Student: How does an antibody grip a surface where hydrophobic side chains, charges and exposed backbone lie side by side? That is the problem at this site on a glyoxalase/bleomycin resistance protein/dioxygenase.

The target: MGQPVVHFEIVGKDAEKLKSYYSGLFGWEINSDNPMNYGTVQREGNVNAEGVGIGGGIGTTPQEYPGHVTFYVEVPDVEAALAKAESLGGSRIMGPDKVVEGTEIGLFNDPEGHLVGVVKSAS

The starting Fv: VH: QVQLVQSGAEVKKPGASVKVSCKASGYTIKQHSLNWVRQAPGQGLEWMGWINVFFGFTDYAQKVQGRVTMTADTSTSTAYMDLRSLRSDDTAVYYCARLNVSPSNKDTDVWGQGTTVTVSS VL: DIVMTQTPLSLSVTPGQPASISCKSSQSLLDRNGDTELYWYLQKPGQPPQLLIYEVSNRYSGVPDRFSGSGSGTDFTLKISRVEAEDVGIYYCMQFKQLPRTFGQGTKVEIK

In silico complex, binder last:
């Protein structure tokens, strides 16, 4: 059994514009009621009739950064995943880092420079 | 080796602002969040706030909410804490720190040397 | 906010004798990953704080084994099996379970 993708992520320069765009385009219900103003799409409202789908998030960064569209893979240990990603030819970009309520995340580039996330969430 | 080196001591009057810098070396600053902690003379440690550098997420202690801004410049590997509308009870040593330690990531606790900010008339 | 309460606030110890510091949190420090987010720091005179114990009981790199941490839920203890002169300073517990991060008041340990 492989480790699952559990969260999509869209990051851009103007997260409020992106939230409006995707809410209008796909009907996503986006909740930003958190200290970070991160736009959360709940999985429960984002699945088809068979229960297939994922939730995700829409955010921003203050950096000179063009943004990304990526996903997070749920892993038992974020540091171990980042170290393994490096040993397989990728590179560490961010983390491990605890953001809220013990949620721990990391980001790495694969060998072709694609940004991918990992997350340790409640078991 | 990972180091956090802070700017020098500051003497300010009430109502002024102070901006303390924290330069990271030995790692890429956007790889880990930074926390700011202060200590008034003869007092304990007080967490002021936190920044996740990659996302720009910040959260501030209620006592300083509205008066503090935490930023980072990845091109210079430097984080900043800007505290405005200074009062005499803001007199403290200010530290930047990486605090995210776990069994699989145990060698990441790093503190700057501290910056003394004195607010007096 | 999670309030962290240390006792005692001051401790005078004969060299070579044990010391024990209590830290009590106003709510559980168990996070959503099943980790307990309680940390112990020592601040020696004139220095920044330095980490001793992470996640209740794990000694940080380079910390002597005379330091041990224990506890669960809301009640935690730091023990020094034999206090030495270099152990003098102020000990803090800190919770990293949620924002804002909070510290105990500190326990000053000195040699008598």
């Amino acid at each position: 059994m492989g480790q699952p993708v559990v969260h999509f992520e869209i990051v851009g320069k103007d997260a409020e514009k992106l939230k409006s765009y995707y809410s209008g385009l796909f009907g996503w219900e986006i909740n930003s009621d958190n200290p970070m103003n991160y736009g959360t799409v709940q999985r429960e409202g984002n699945v088809n009739a068979e229960g297939v789908g994922i939730g995700g998030g829409i955010g921003t960064t203050p950096q000179e950064y063009p943004g990304h569209v990526t996903f997070y893979v749920e892993v038992p240990d974020v540091e171990a995943a980042l170290a393994k990603a490096e040993s397989l030819g990728g590179s560490r970009i961010m983390g491990p880092d605890k953001v809220v309520e013990g949620t721990e995340i990391g980001l790495f580039n694969d060998p072709e420079g694609h940004l991918v996330g990992v997350v340790k969430s409640a078991s | 080796q990972v180091q956090l080196v802070q700017s020098g001591a500051e003497v300010k009057k009430p109502g002024a602002s102070v901006k303390v810098s924290c330069k990271a070396s030995g790692y890429t600053i956007k790889q880990h969040s930074l926390n700011w902690v202060r200590q008034a003379p003869g007092q304990g440690l007080e967490w002021m706030g936190w920044i996740n550098v990659f996302f720009g997420f910040t959260d501030y202690a209620q006592k300083v909410q509205g008066r503090v801004t935490m930023t980072a410049d990845t091109s210079t590997s430097t984080a900043y804490m800007d505290l405005r509308s200074l009062r005499s009870d803001d007199t403290a040593v200010y530290y930047c720190a990486r605090l995210n330690v776990s069994p699989s990531n145990k060698d990441t606790d790093v503190w700057g040397q501290g910056t003394t900010v004195t607010v007096s008339s | 906010d999670i309030v962290m309460t240390q006792t005692p606030l001051s401790l005078s110890v004969t060299p070579g004798q044990p010391a024990s510091i209590s830290c009590k949190s106003s709510q559980s420090l168990l996070d959503r990953n099943g980790d307990t987010e309680l940390y112990w720091y020592l601040q020696k005179p004139g220095q920044p704080p330095q980490l001793l114990i992470y996640e209740v009981s794990n000694r940080y790199s380079g910390v002597p084994d005379r330091f041990s941490g224990s506890g669960s839920g809301t009640d935690f203890t730091l023990k020094i099996s034999r206090v030495e002169a270099e152990d003098v300073g102020i000990y803090y517990c800190m919770q990293f379970k949620q924002l804002p991060r909070t510290f105990g008041q500190g326990t000053k340990v000195e040699i008598k």

Tutor: All structures and binding effects here are computed by a model, not measured. Numbering is sequential along each chain. HC and LC mark the antibody's heavy and light chains, and unmarked residues belong to the target.

Student: Take HC His32 to Thr, HC Ser104 to Arg, LC Asp35 to Trp and LC Lys97 to His. The originals touch, respectively, Gly95 and Pro96, Asp77 and Glu79, Lys120, and, faintly, Glu101 and Gly102. What happens?

Tutor: The variant comes out far behind the start, with no reliable placement on the target. Losing the salt bridge to Lys120 may contribute.

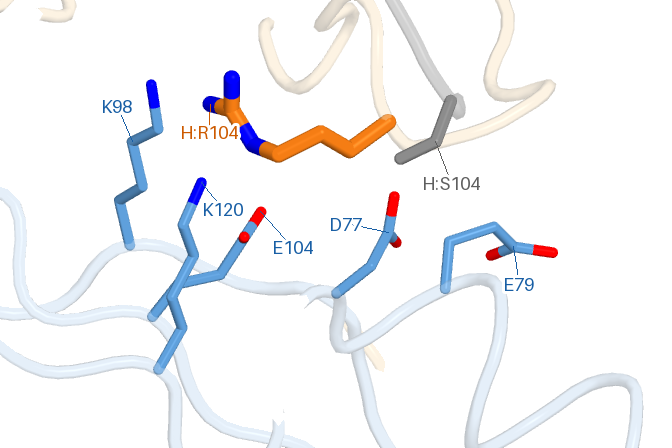
HC Ser104 to Arg, overlaid on the earlier pose near Asp77 and Glu79, with the old side chain gray, the new orange and target residues blue. Throughout, dashed lines are the polar contacts of just the one model drawn; the text goes by what most predictions agree on, which may be fewer bonds.

Student: What about HC Trp50 to Tyr, HC Asn52 to Leu, LC Asn33 to Arg and LC Glu37 to Arg? These contact Met36 and Val99, Asp97, Gly102 and Lys120, and Lys98, respectively.

Tutor: That is predicted to weaken binding greatly. The pose is uncertain, but putting arginines beside target lysines plausibly causes repulsion.

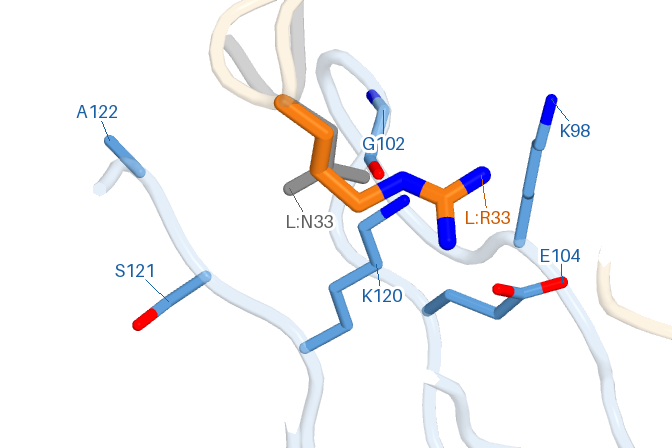
LC Asn33 to Arg, overlaid on the earlier pose near Gly102 and Lys120.

Student: And HC Ser33 to Asn with LC Arg32 to Asn? The serine hydrogen-bonds to Asp97, the arginine to Thr103.

Tutor: It is far inferior by the score, again without a trustworthy pose. Asparagine may fit poorly beside Asp97, but either mutation could be responsible.

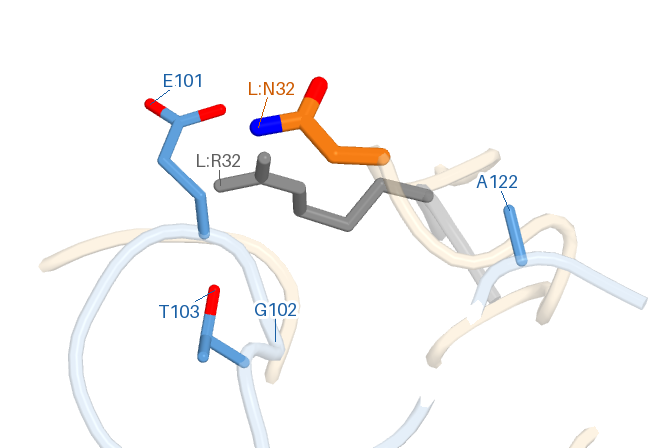
LC Arg32 to Asn near Glu101, Gly102 and Thr103.

Student: Consider HC Lys106 to Pro and LC Lys97 to Leu. The first lysine, in CDR-H3, has no lasting contact; the second, in CDR-L3, grazes Glu101 and Gly102.

Tutor: This comes out ahead, and both mutations enter the baseline. LC Leu97 lies against Glu101, and their backbones hydrogen-bond. LC Asp31 also meets Glu101, while LC Arg32 trades its bond to Thr103 for a backbone bond there. The light chain seems to seat better on this target loop, though the proline might help by stiffening CDR-H3.

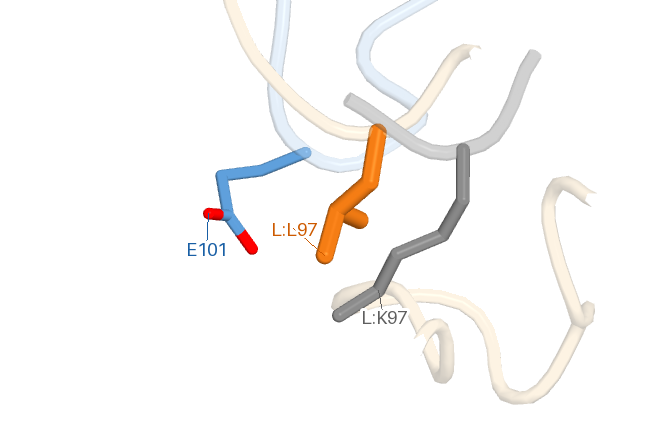
LC Lys97 to Leu beside Glu101.

Student: How about HC Ser102 to Tyr, LC Glu37 to Asp, LC Tyr39 to Arg and LC Glu55 to Ile? The serine skims Glu104, and the others all bond to Lys98.

Tutor: It falls far behind the baseline. The new tyrosine reaches Glu79, Pro96 and Glu104, and the aspartate keeps a salt bridge. However, Lys98 loses its other acidic partner and gains a positive neighbor, which probably outweighs the added packing.

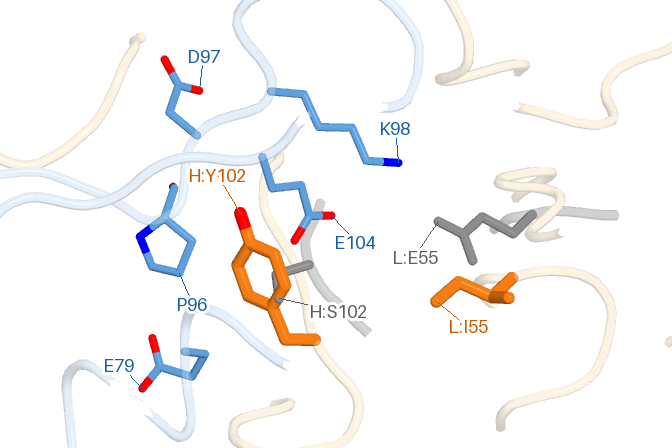
HC Ser102 to Tyr and LC Glu55 to Ile near Glu79, Pro96, Lys98 and Glu104.

Student: What of HC Asn52 to Asp and HC Ser104 to Phe? The asparagine hydrogen-bonds to Asp97, and the serine rests against Glu79.

Tutor: Predicted binding weakens sharply, and no dependable pose emerges. A likely cause is replacing a hydrogen-bond donor with a negative charge beside Asp97, though the bulky phenylalanine may also interfere.

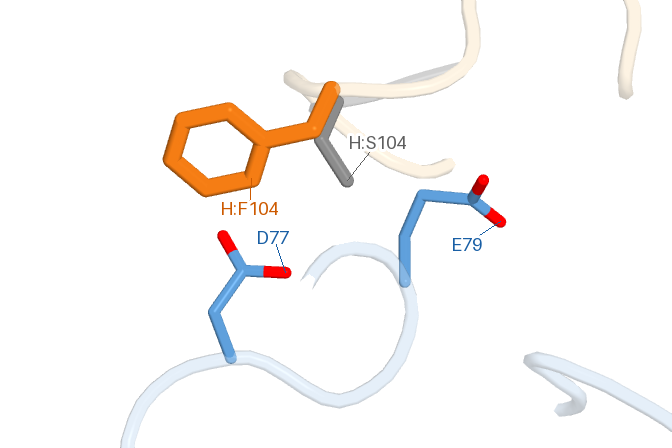
HC Ser104 to Phe, overlaid on the earlier pose near Asp77 and Glu79.

Student: Take HC Lys30 to Arg, HC Phe57 to Trp, HC Asn100 to Leu and LC Arg32 to Ser. In order, they graze Met94, cover Met36 and Tyr38, contact Asp97 and Lys98, and bond to the Glu101 backbone.

Tutor: The set is predicted to strengthen binding and becomes the baseline. HC Trp57, in CDR-H2, adds Val99 to the old ring's contacts, and HC Phe55 gains Ile105. LC Ser32 bonds to the Glu101 backbone, while HC Arg30 and HC Leu100 make only glancing contacts, the latter giving up a bond to Asp97. Broader hydrophobic burial could explain the gain, but no mutation is isolated.

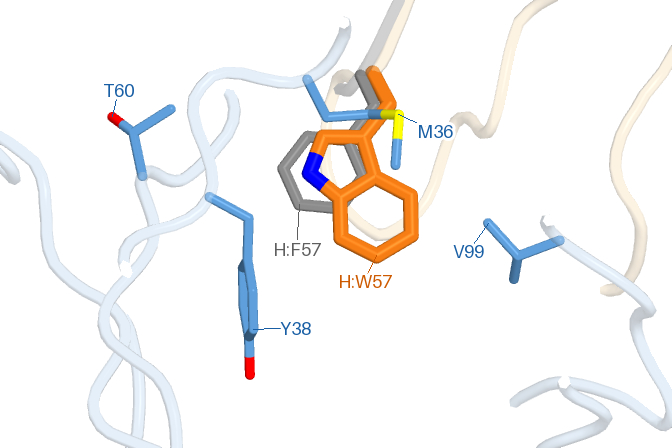
HC Phe57 to Trp near Met36, Tyr38 and Val99.

Student: And HC Phe54 to Ile with LC Glu55 to Leu? The ring sits among Tyr65, His68, Ile93, Met94 and Leu107, and the glutamate pairs with Lys98.

Tutor: That is much inferior by the score. Isoleucine retains only Met94, and the salt bridge disappears. An underfilled pocket and a less compensated lysine probably both cost something.

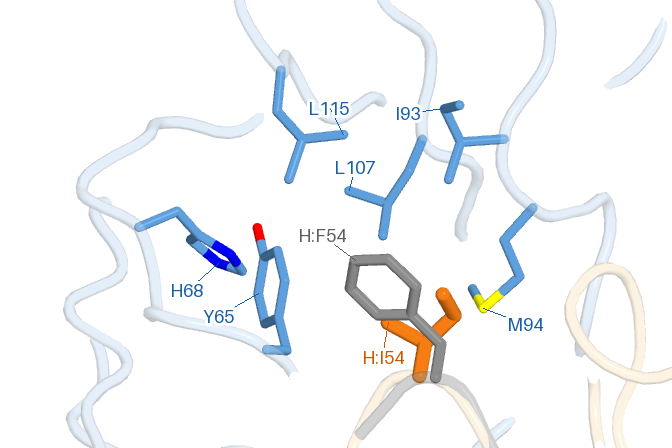
HC Phe54 to Ile among Tyr65, His68, Ile93, Met94 and Leu107.

Student: Consider HC Gly56 to Thr, HC Asn105 to Asp, LC Asp31 to Glu and LC Tyr39 to His. The originals brush Pro62, rest on Pro96, meet Glu101 and Gly102, and hydrogen-bond to Lys98, respectively.

Tutor: It comes out behind. The threonine packs against Pro62 and LC Glu31 forms a salt bridge to Lys98, but the histidine loses contact and HC Asp105 approaches Glu79. That repulsion and the lost hydrogen bonds may outweigh the gains.

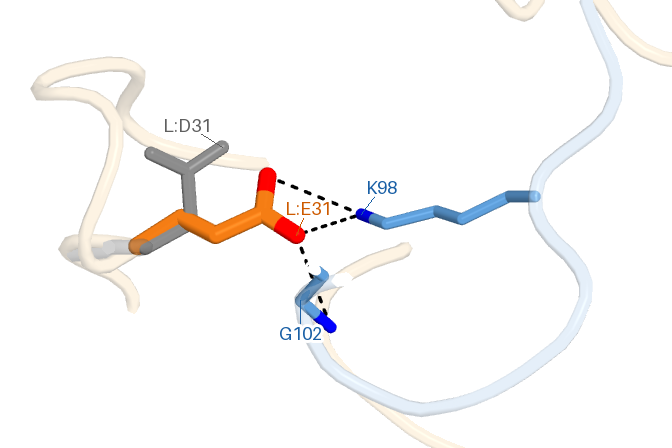
LC Asp31 to Glu near Lys98 and Gly102, with the old binder overlaid on the new pose.

Student: What about LC Leu99 to Trp and LC Arg101 to Val? The leucine touches Pro35 and Val100, and the arginine bonds to the Val99 backbone.

Tutor: The prediction is about level, so the baseline stays. Tryptophan only skims the target and valine makes no stable contact. New CDR-H3 packing against Pro96, Asp97 and Glu104 may compensate.

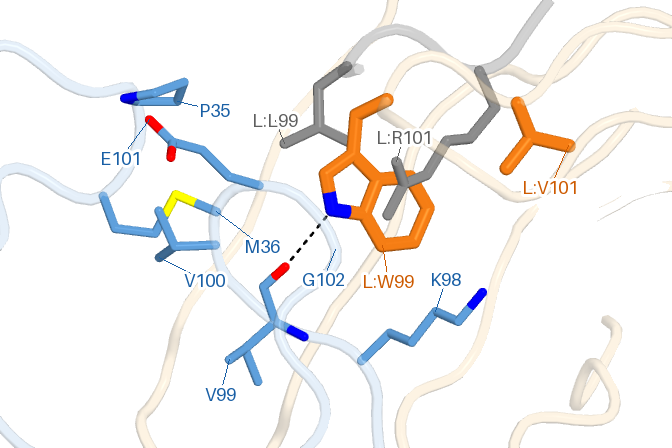
LC Leu99 to Trp and LC Arg101 to Val near Pro35, Val99 and Val100.

Student: Take HC Asn52 to Ile, LC Asp31 to Gly, LC Glu55 to Thr and LC Leu97 to Val. The asparagine bonds to Asp97 and the glutamate to Lys98; the other two lie against Glu101.

Tutor: Binding is predicted to weaken greatly. Isoleucine meets Val99 instead of Asp97, glycine and threonine lose contact, and valine scarcely reaches Glu101. Shedding several polar anchors together is the likely reason.

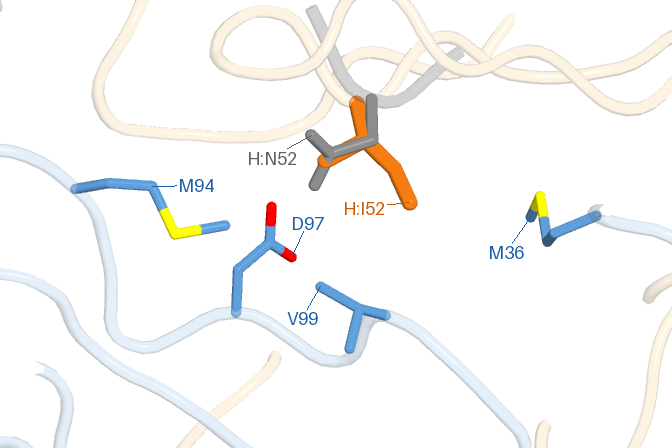
HC Asn52 to Ile near Asp97 and Val99.

Student: How do HC Phe54 to Tyr and LC Leu99 to Arg fare? They change the ring in the Tyr65 pocket and the contact with Pro35 and Val100.

Tutor: The pair is inferior by the score. Tyrosine keeps most of the pocket but loses Tyr65, while arginine exchanges packing for a bond to the Val99 backbone. The pocket may accommodate a hydroxyl poorly, though the arginine could share the blame.

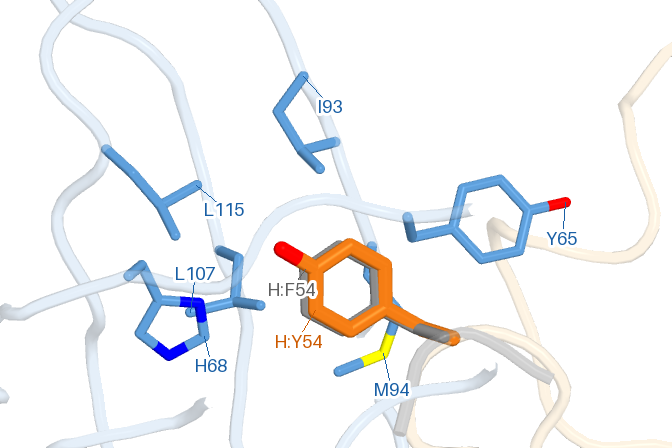
HC Phe54 to Tyr among Tyr65, His68, Ile93, Met94 and Leu107.

Student: And HC Arg30 to Asn, HC Trp50 to Tyr, HC Ser104 to Ile and LC Asp35 to Glu? In order, these graze that pocket, cover Val99, bond to Asp77, and hold Lys120 and Ser123.

Tutor: This comes out behind. Asparagine still only grazes, tyrosine hardly reaches Val99, isoleucine meets Glu79 without bonding to Asp77, and glutamate loses the salt bridge. Even conservative swaps seem able to spoil the geometry.

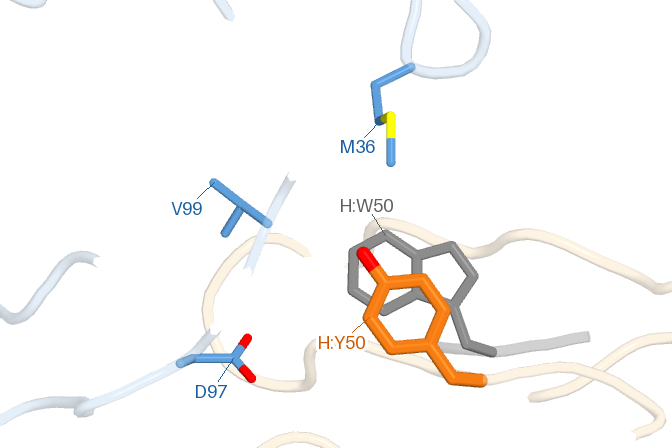
HC Trp50 to Tyr near Met36, Asp97 and Val99.

Student: Consider HC Ser33 to His, HC Leu100 to Tyr, LC Phe96 to Ile and LC Arg101 to Leu. The serine bonds to Asp97, the leucine brushes Lys98, the phenylalanine lies against that lysine, and the arginine bonds to the Val99 backbone.

Tutor: It lands far behind in the prediction. Histidine keeps the Asp97 bonds, but the new tyrosine and leucine lack lasting contacts, and isoleucine leaves Lys98. HC Phe54 and HC Phe55 also change partners, so disturbed aromatic packing may contribute.

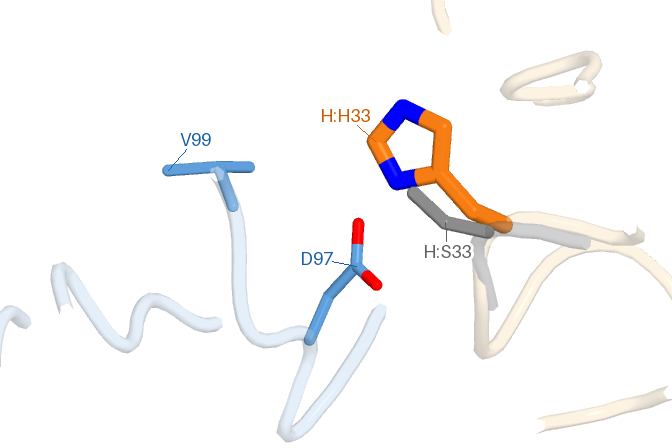
HC Ser33 to His near Asp97 and Val99.

Student: Which design ranks highest overall?

Tutor: The one combining HC Lys30 to Arg, HC Phe57 to Trp, HC Asn100 to Leu, HC Lys106 to Pro, LC Arg32 to Ser and LC Lys97 to Leu. It comes out far ahead of the start, with a confidently predicted interface.

Its sequence: VH: QVQLVQSGAEVKKPGASVKVSCKASGYTIRQHSLNWVRQAPGQGLEWMGWINVFFGWTDYAQKVQGRVTMTADTSTSTAYMDLRSLRSDDTAVYYCARLLVSPSNPDTDVWGQGTTVTVSS VL: DIVMTQTPLSLSVTPGQPASISCKSSQSLLDSNGDTELYWYLQKPGQPPQLLIYEVSNRYSGVPDRFSGSGSGTDFTLKISRVEAEDVGIYYCMQFLQLPRTFGQGTKVEIK

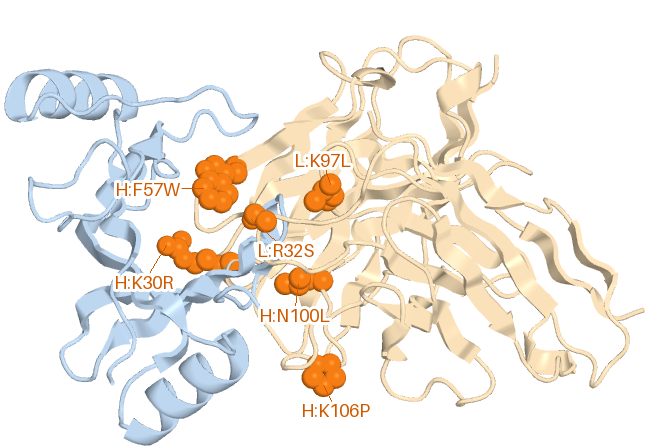
The whole final complex, target pale blue and binder pale orange, with side chains that differ from the start as orange spheres.

Student: So what does this target want from a binder?

Tutor: Because the mutations come in groups, individual roles are inferences. The predictions favor aromatics over the hydrophobic surface: HC Phe54 and HC Phe55 around Met94 and Leu107, and HC Trp50 and HC Trp57 over Val99. They favor compact, neutral hydrogen-bond donors, HC Ser33 and HC Asn52, at Asp97. Lys98 is best surrounded by acidic LC Glu37 and LC Glu55 and aromatic LC Tyr39 and LC Phe96, with LC Asp35 pairing with Lys120 and nonpolar LC Leu97 lying against Glu101. They disfavor shrinking the aromatics, removing those polar partners, and placing positive charge beside the target's lysines or negative charge beside Asp97 and Glu79.